The target was subunit IIA of a PTS sugar transporter from Selenomonadaceae, or possibly one domain of that protein.

Target sequence: MKMIFVANEHLATALQESLAGYFDRPDTAAVDFCYPDHEAGTRRLAKILSEALDRNPAENFLILADTFGSTAYNETSLLLSRTGLSGRAVVVTGMNLPMAIKYYGLKDAVSLGYLHELQEDAAKESYAG

The binder was a nanobody of 124 residues, numbered here sequentially rather than by an antibody scheme.

Starting sequence: QVKLEESGGGLVQAGGSLRLSCAASERIPNVLADAWFRQAPGAEREFVAVITGLGGFTYYADSVKGRFTISRDNAKVTVYLQMNNLKREDTAVYFCAVMLKGRSFVTPESYHYWGQGTQVTVSS

This is the structural model for those sequences.
């Protein structure tokens, strides 16, 4: 399963770099959706998805997004729909470092179905935020 | 040399409960995860539960989900496994483990420190 960070501005890259402090050479990607050219972010995400599928046609995706309704979230959701990948990806919003640690440590041990369950539990833990 | 010591194992009837403890001989800095594994005779060591060092997130093997709870007392540097509604198939040696930096929470090879194990025996 391929883990990808998406966020407005530079938060995706910052979180990816922070995760590398906890795991040995984590296999992740990051896409920053920077104003004013959000289409550059969409094109880069499309390339990452395409390259991952070229390497493993059965690849699934775990996408951590900054927040629900952000440009990064909306563009990611639209791209997954347009490319027919919605059934092979889970998008989790409200990303933070503890969440990234949890998901990365489990990503090769769990199914997409379980990731949907984890998404529900993470939302409950974030009620104050 | 950091030592992990499990305690709280023993003989219990099916449907009963036990609480396992794991204490470190000294403080371990920058713990990524604390976990419990178990090994029945003639079987491979299997993942039971994990709690992350940052954020305190937990994950459980399907076989114990809803019955077991992993927790940590940061003040005492002690990790617990509360085991409820025990079944005969839970009979095993239980090991605590600590990960500093690794790749997978469910893979024994990712863990840096291990306890000697404590026996849990569930009778009918």
């Amino acid at each position: 399963m391929k883990m990808i960070f998406v966020a407005n501005e530079h938060l995706a890259t910052a979180l990816q770099e922070s995760l590398a402090g906890y795991f040995d050479r984590p296999d992740t990607a990051a896409v920053d959706f920077c104003y004013p050219d959000h289409e550059a972010g969409t094109r880069r995400l499309a390339k990452i998805l395409s390259e991952a599928l070229d390497r493993n046609p059965a690849e699934n995706f775990l996408i951590l997004a900054d927040t629900f309704g952000s440009t990064a979230y909306n563009e990611t959701s639209l791209l997954l729909s347009r490319t027919g990948l919605s059934g092979r990806a889970v998008v989790v919003t409200g990303m933070n470092l503890p969440m990234a640690i949890k998901y990365y440590g489990l990503k090769d041990a769990v199914s997409l179905g379980y990731l949907h369950e984890l998404q529900e539990d993470a939302a409950k833990e974030s009620y104050a935020g | 040399q950091v030592k992990l010591e499990e305690s709280g194992g023993g003989l219990v009837q099916a449907g009963g409960s036990l609480r396992l403890s794991c204490a470190a001989s000294e403080r371990i800095p920058n713990v990524l995860a604390d976990a419990w594994f178990r090994q029945a005779p003639g079987a491979e060591r299997e993942f039971v539960a994990v709690i992350t060092g940052l954020g305190g997130f937990t994950y459980y093997a399907d076989s114990v989900k809803g019955r077991f709870t992993i927790s940590r007392d940061n003040a005492k540097v002690t990790v617990y496994l509360q085991m409820n509604n025990l079944k005969r198939e839970d009979t095993a040696v239980y090991f605590c483990a600590v990960m500093l930096k690794g790749r997978s929470f469910v893979t024994p090879e990712s863990y840096h420190y291990w306890g000697q194990g404590t026996q849990v025996t569930v009778s009918s």

The site on the target comprised the helical residues Ala20, Gly21, Tyr22, Pro98, Ile101, Lys102, Tyr104, Gly105, Leu106, Ala109 and Tyr114, together with the loop residues Phe23, Asp24 and Val110. Each candidate was made from the best design so far, called the parent, and compared with it. All structures and effects came from computation, not from experiment.

## Candidate 1: G53R and L54I

In CDR2, G53R replaced a glycine with no steady target contact, and L54I a leucine lying against target Tyr22, Leu97, Pro98 and Ile101. The candidate ranked better and became the parent. Ile54 kept all but the Leu97 contact, while Arg53 made no lasting contact. Isoleucine may have fitted this hydrophobic patch better, but neither replacement was tested alone.

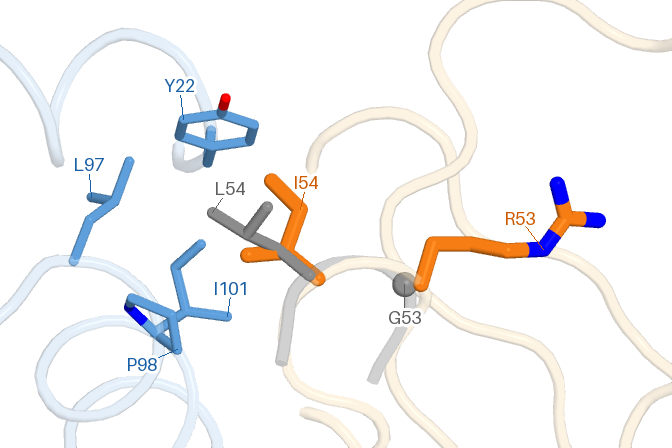
L54I and G53R, with old side chains gray, new ones orange, and target Tyr22, Leu97, Pro98 and Ile101 blue. Dashes in these pictures mark polar contacts in a single prediction; the discussion ignores those that don't recur across predictions.

## Candidate 2: S104N

S104N altered a CDR3 serine that only grazed target Gly105. The replacement was predicted to be neutral and was not kept. Asn104 remained equally peripheral, and a new backbone hydrogen bond between binder Gly102 and target Tyr22 brought no evident advantage.

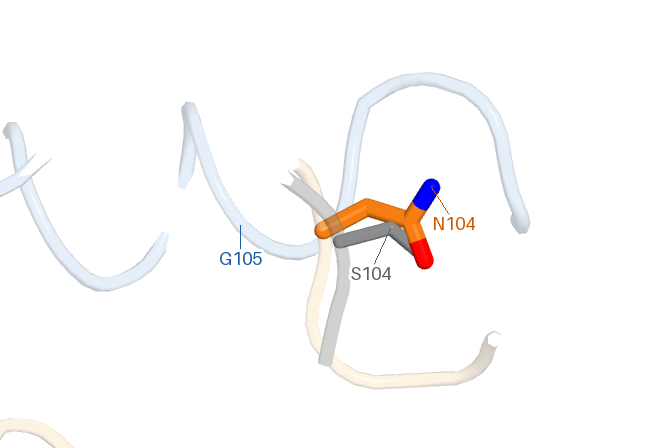
S104N beside target Gly105.

## Candidate 3: Y59T and G102S

Y59T removed a CDR2 ring resting on target Leu106, Val110 and Tyr114, while G102S replaced a CDR3 glycine whose backbone hydrogen-bonded to that of target Asp24. Predicted affinity decreased sharply. The binder could not be placed reliably, so lost aromatic packing and a disturbed CDR3 were both possible causes.

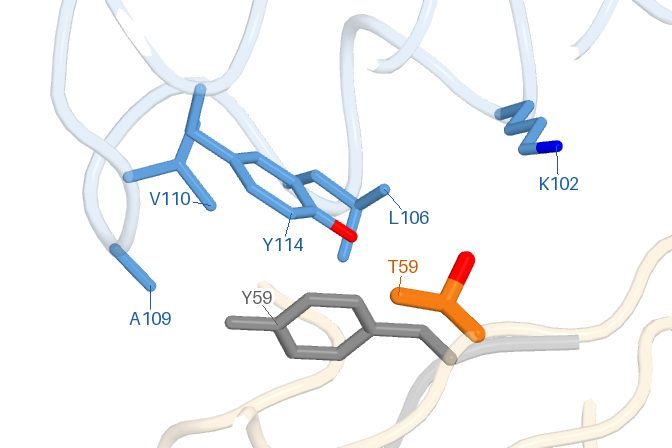
Y59T with target Leu106, Val110 and Tyr114.

## Candidate 4: T52V and S104N

T52V changed a CDR2 threonine at the edge of target Ile101, and S104N again changed the serine near target Gly105. The pair was predicted to stabilize the complex, and both were carried forward. Both contacts stayed marginal and did not explain the gain. Since S104N alone had been neutral, the less polar Val52 probably contributed, by itself or together with Asn104.

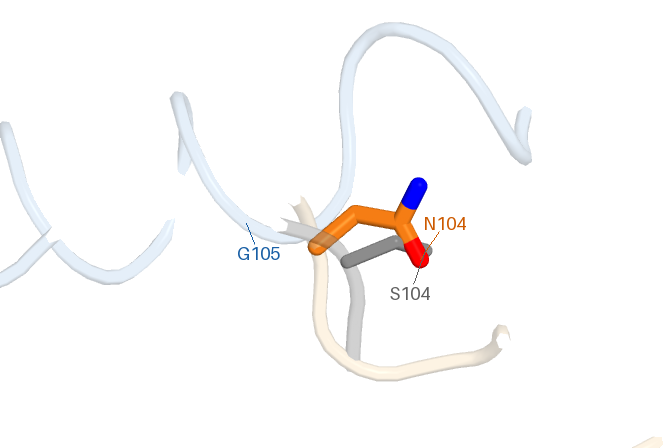
S104N next to target Gly105.

## Candidate 5: R103P and N104G

In CDR3, R103P replaced an arginine that brushed target Phe23 and Tyr104, and N104G an asparagine that brushed target Gly105. This candidate ranked far worse. Binder Met99 gained contact with target Phe23, but Pro103 lost it, and binder Gly102 lost its bond to target Asp24. Rigid proline beside flexible glycine may have reshaped the loop.

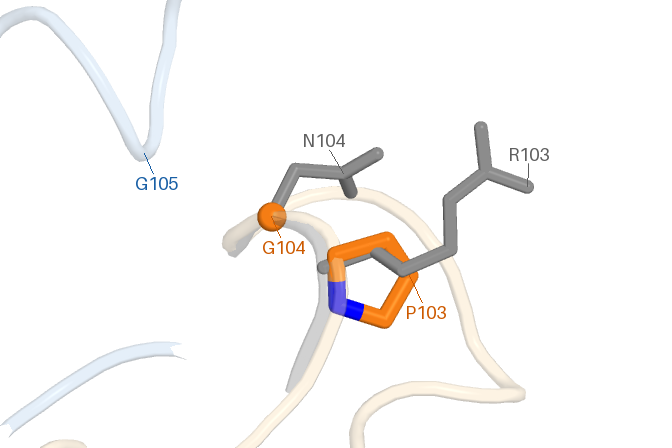
R103P and N104G with target Gly105.

## Candidate 6: L32E and G102A

L32E replaced a CDR1 leucine touching target Tyr22 and Phe23, and G102A added a methyl group to the glycine bonded to target Asp24. Together they were predicted to be strongly deleterious. No dependable model of the complex emerged. A charge beside aromatic rings, or crowding in CDR3, could have been responsible.

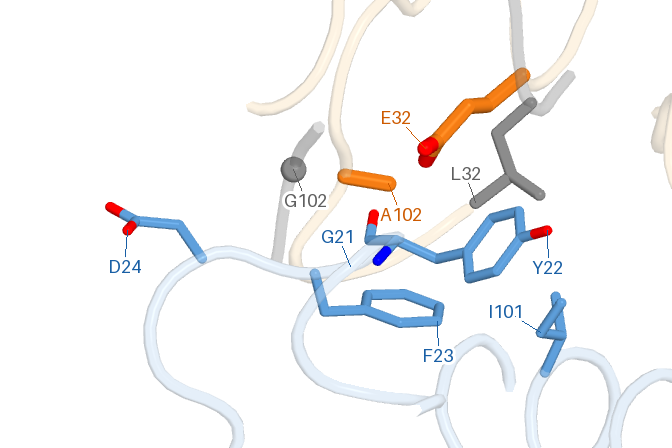
L32E and G102A with target Tyr22, Phe23 and Asp24.

## Candidate 7: F105A

F105A truncated a CDR3 phenylalanine nestled among target Phe23, Ile101, Lys102, Gly105 and Leu106, with a backbone hydrogen bond to that glycine. Predicted affinity fell steeply, and the binder's placement became uncertain. This single replacement suggested that the ring was a hydrophobic anchor for which a methyl group could not substitute.

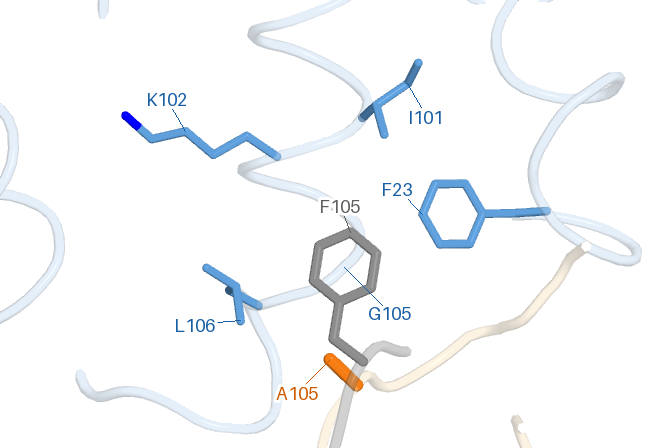
F105A among target Phe23, Ile101, Lys102, Gly105 and Leu106.

## Candidate 8: F57T

F57T exchanged a CDR2 phenylalanine lying against target Lys102 and Leu106. The ranking hardly moved, and the parent was retained. Thr57 touched only target Lys102, with which binder Phe105 lost contact. Unlike the ring at binder position 105, this one appeared dispensable.

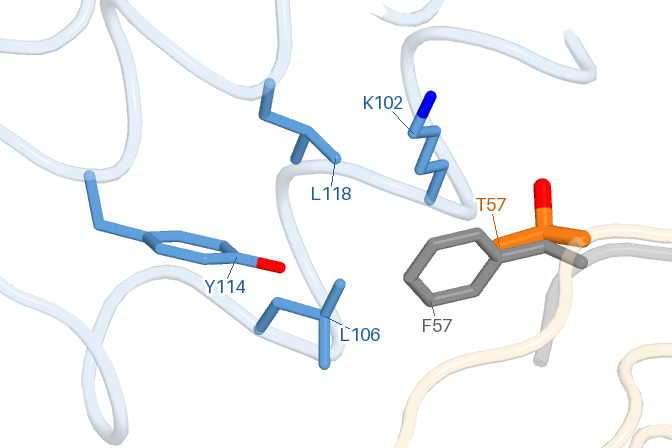
F57T near target Lys102 and Leu106.

## Candidate 9: I54V and V106D

I54V shortened the isoleucine contacting target Tyr22, Pro98 and Ile101, while V106D replaced a CDR3 valine resting on target Ala109. The pair was predicted to destabilize the complex greatly. Val54 no longer reached target Pro98, and Asp106 remained against Ala109. Reduced packing and the cost of desolvating a carboxylate may both have mattered.

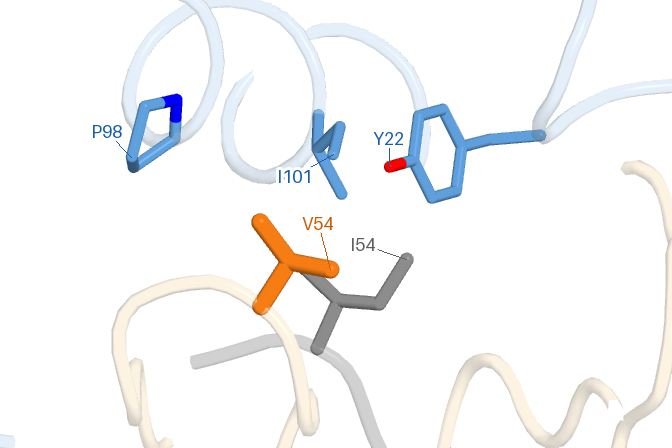
I54V with target Tyr22, Pro98 and Ile101.

## Candidate 10: L32F and K101I

L32F enlarged the leucine beside target Tyr22 and Phe23. K101I replaced a CDR3 lysine that lay along target Gly21, Tyr22 and Phe23 and hydrogen-bonded to the Ala20 backbone. The candidate ranked far below the parent. Phe32 additionally reached target Ile101, but the new isoleucine touched only target Phe23 and Asp24. Binder Gly102 gained a bond to target Tyr22, while binder Ile54 lost target Pro98. Losing the lysine's hydrogen bond was one plausible cause.

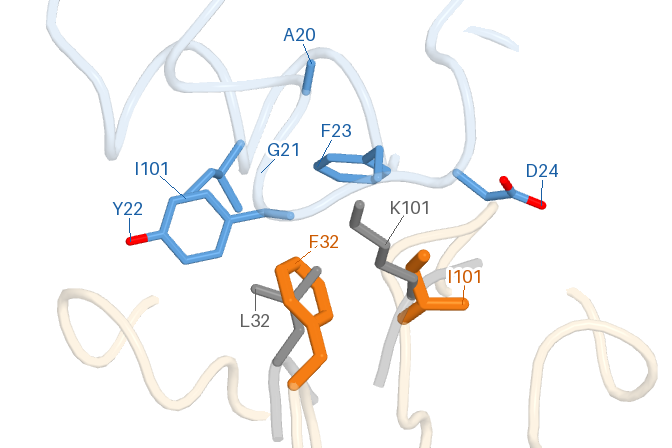
K101I and L32F with target Ala20 through Asp24 and Ile101.

## Candidate 11: F57E and V106I

F57E replaced the ring on target Lys102 and Leu106, and V106I enlarged the valine on target Ala109. A large decrease in predicted affinity followed. Glu57 touched target Pro98 and formed a salt bridge with Lys102, to which binder Thr58 also hydrogen-bonded, and Ile106 reached target Leu106. However, Glu57 lay near target Glu125, and binder Gly102 lost its bond to target Asp24. Charge repulsion or a displaced CDR3 may have outweighed the added contacts.

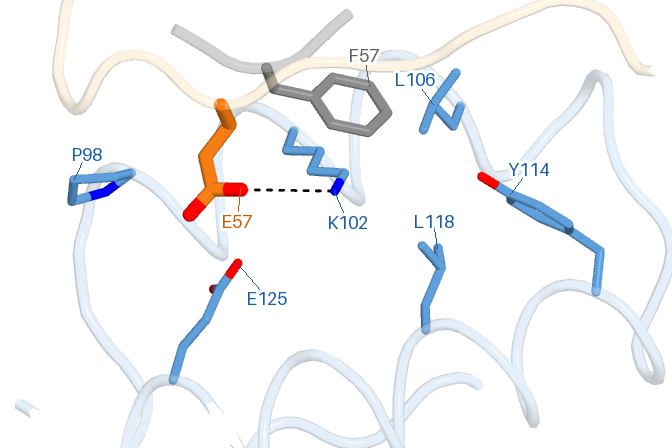
F57E with target Pro98, Lys102 and Glu125.

## Candidate 12: K101V

K101V changed only the lysine that bonded to target Ala20 and ran along Gly21, Tyr22 and Phe23. It was predicted to be deleterious. Val101 contacted just target Phe23 and Asp24, as isoleucine had. A branched hydrocarbon apparently could not replace lysine's reach and hydrogen-bond donor.

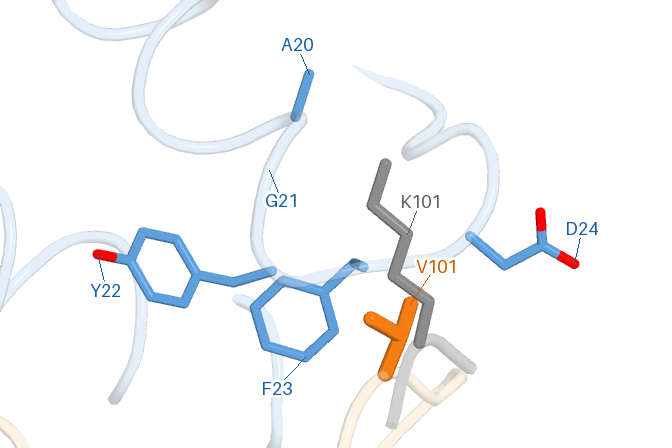
K101V beside target Ala20 through Asp24.

## Candidate 13: L32G

L32G removed the side chain touching target Tyr22 and Phe23. Predicted affinity was essentially unchanged, so the parent stayed. Gly32 made no persistent contact, implying that leucine's packing had offered little net benefit.

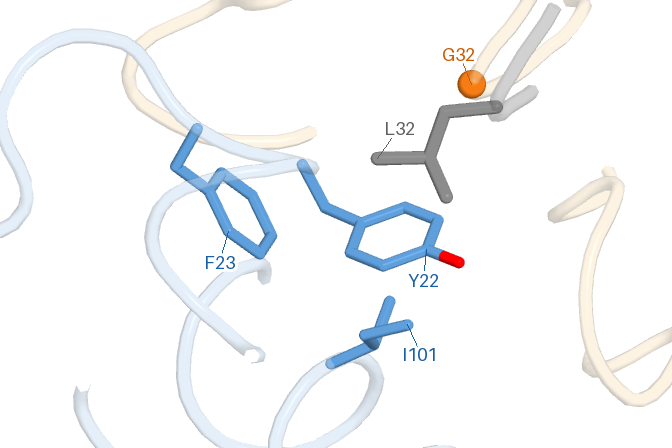
L32G with target Tyr22, Phe23 and Ile101.

## Candidate 14: V52M and F105W

V52M lengthened the valine grazing target Ile101, and F105W enlarged the ring seated among target Phe23, Ile101, Lys102, Gly105 and Leu106. The candidate ranked worse. Met52 pressed against target Ile101 and Lys102, while Trp105 traded packing against Lys102 for a hydrogen bond to its backbone. Binder Leu32 lost target Phe23, and binder Gly102 switched its bond from target Asp24 to Tyr22. The added bulk may have shifted neighboring loops.

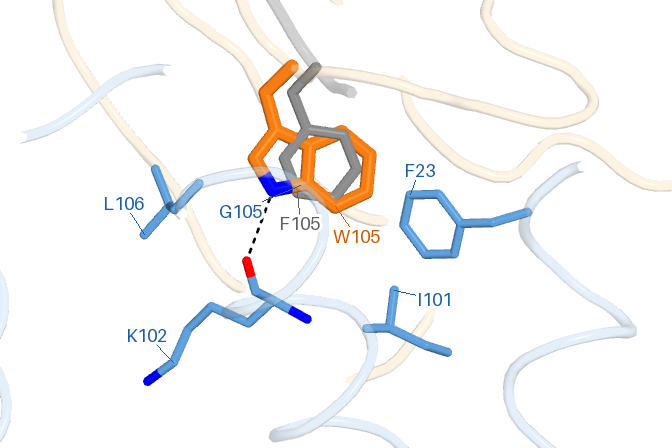
F105W among target Phe23, Ile101, Lys102, Gly105 and Leu106.

## Candidate 15: R103P

R103P, now alone, replaced the arginine skimming target Phe23 and Tyr104. It was predicted to destabilize the complex. Pro103 kept those faint contacts, but binder Lys101 lost target Gly21, and binder Gly102 lost its bond to target Asp24. As in candidate 5, proline probably acted through the shape of the backbone.

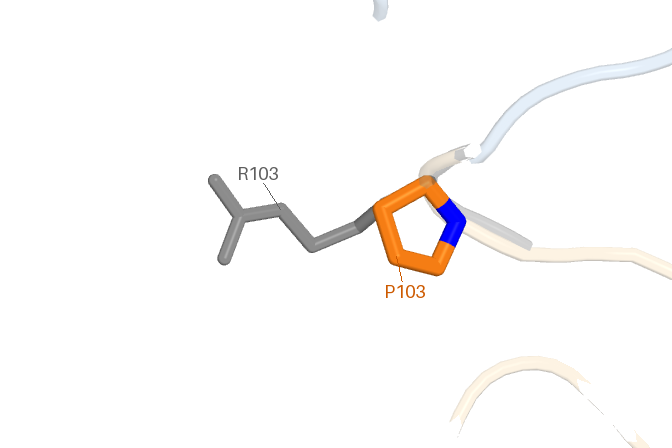
R103P, with no target residue close enough to be drawn.

## Candidate 16: F57L and G102S

F57L replaced the ring on target Lys102 and Leu106, and G102S the glycine bonded to target Asp24. The combination was predicted to be highly deleterious. Leu57 touched target Pro98, Lys102 and Glu125, and Ser102 kept the backbone bond, so the contacts gave no clear explanation. Because binder position 57 had tolerated threonine, suspicion fell on the loss of glycine.

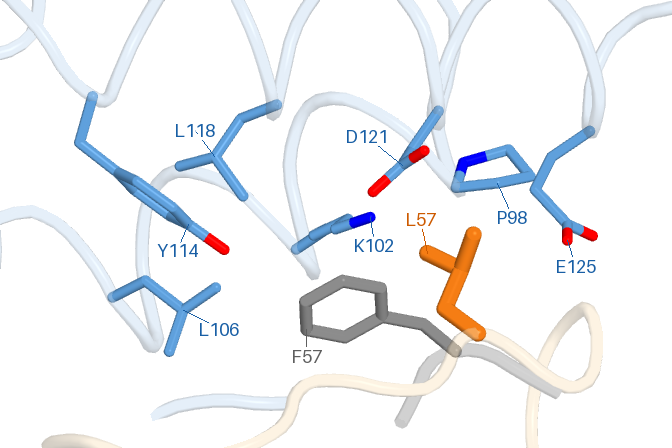
F57L with target Pro98, Lys102, Leu106 and Glu125.

## Candidate 17: Y59R and L100I

Y59R replaced the tyrosine covering target Leu106, Val110 and Tyr114, and L100I a CDR3 leucine in slight contact with target Tyr22. Predicted affinity decreased. Arg59 retained target Leu106 and hydrogen-bonded to Tyr114 but lost Val110, while Ile100 remained peripheral. A charged group may have suited this nonpolar surface less well than a ring.

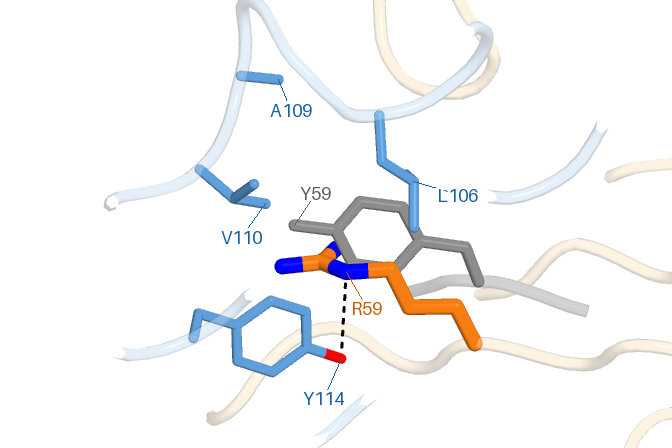
Y59R with target Leu106, Val110 and Tyr114.

## Candidate 18: L32N

L32N put an amide in place of the leucine against target Tyr22 and Phe23. The replacement was predicted to be beneficial and was kept. Asn32 lay against target Tyr22 and hydrogen-bonded to its backbone, while binder Met99 took up contact with target Phe23. Since glycine had been neutral here, the gain probably reflected these new interactions rather than the removal of leucine.

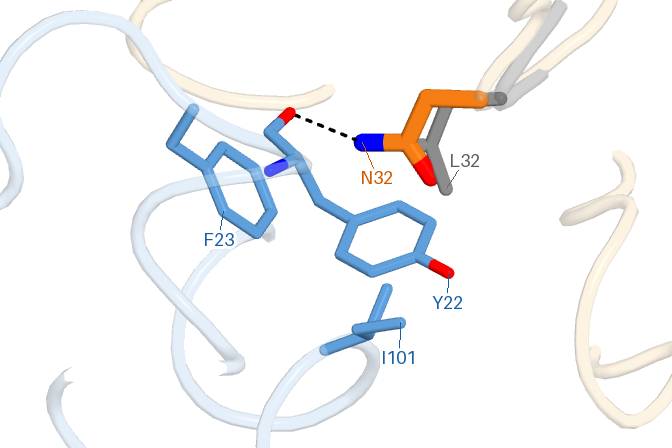
L32N with target Tyr22, Phe23 and Ile101.

## The resulting design

Candidate 18 was the best overall. It carried L32N, T52V, G53R, L54I and S104N, ranked far better than the starting design, and had a confidently predicted interface.

Final sequence: QVKLEESGGGLVQAGGSLRLSCAASERIPNVNADAWFRQAPGAEREFVAVIVRIGGFTYYADSVKGRFTISRDNAKVTVYLQMNNLKREDTAVYFCAVMLKGRNFVTPESYHYWGQGTQVTVSS

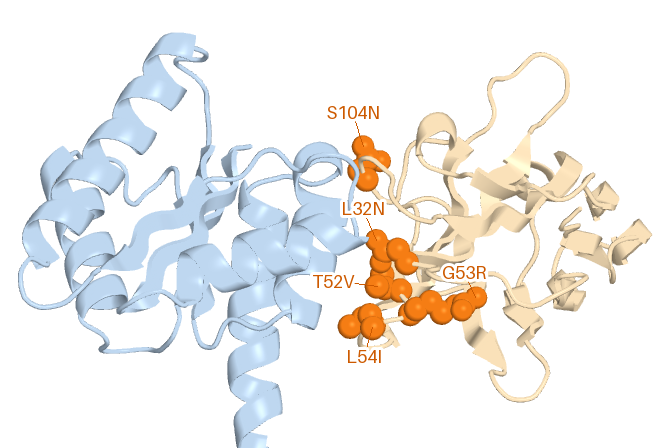
The whole final complex, with the target pale blue, the binder pale orange, and side chains that differ from the start as orange spheres.

The predictions favored a hydrophobic center anchored by binder Phe105. Around it, on the weaker evidence of paired replacements, they favored Ile54 against target Tyr22, Pro98 and Ile101, aromatic Tyr59 across target Leu106, Val110 and Tyr114, and small nonpolar valines at binder positions 52 and 106. Along the target backbone they favored hydrogen bonds, from binder Lys101 to Ala20, binder Asn32 to Tyr22, and binder Gly102 to Asp24. Binder position 57 accepted either phenylalanine or threonine.

In the binder, the predictions argued against truncating Phe105, putting a branched hydrocarbon at 101, or placing proline at 103. Less directly, they disfavored adding a side chain at 102, extra bulk at 52 and 105 together, and acidic residues at 32, 57 or 106. Added contacts generally brought no predicted benefit when the existing CDR3 hydrogen bonds were lost.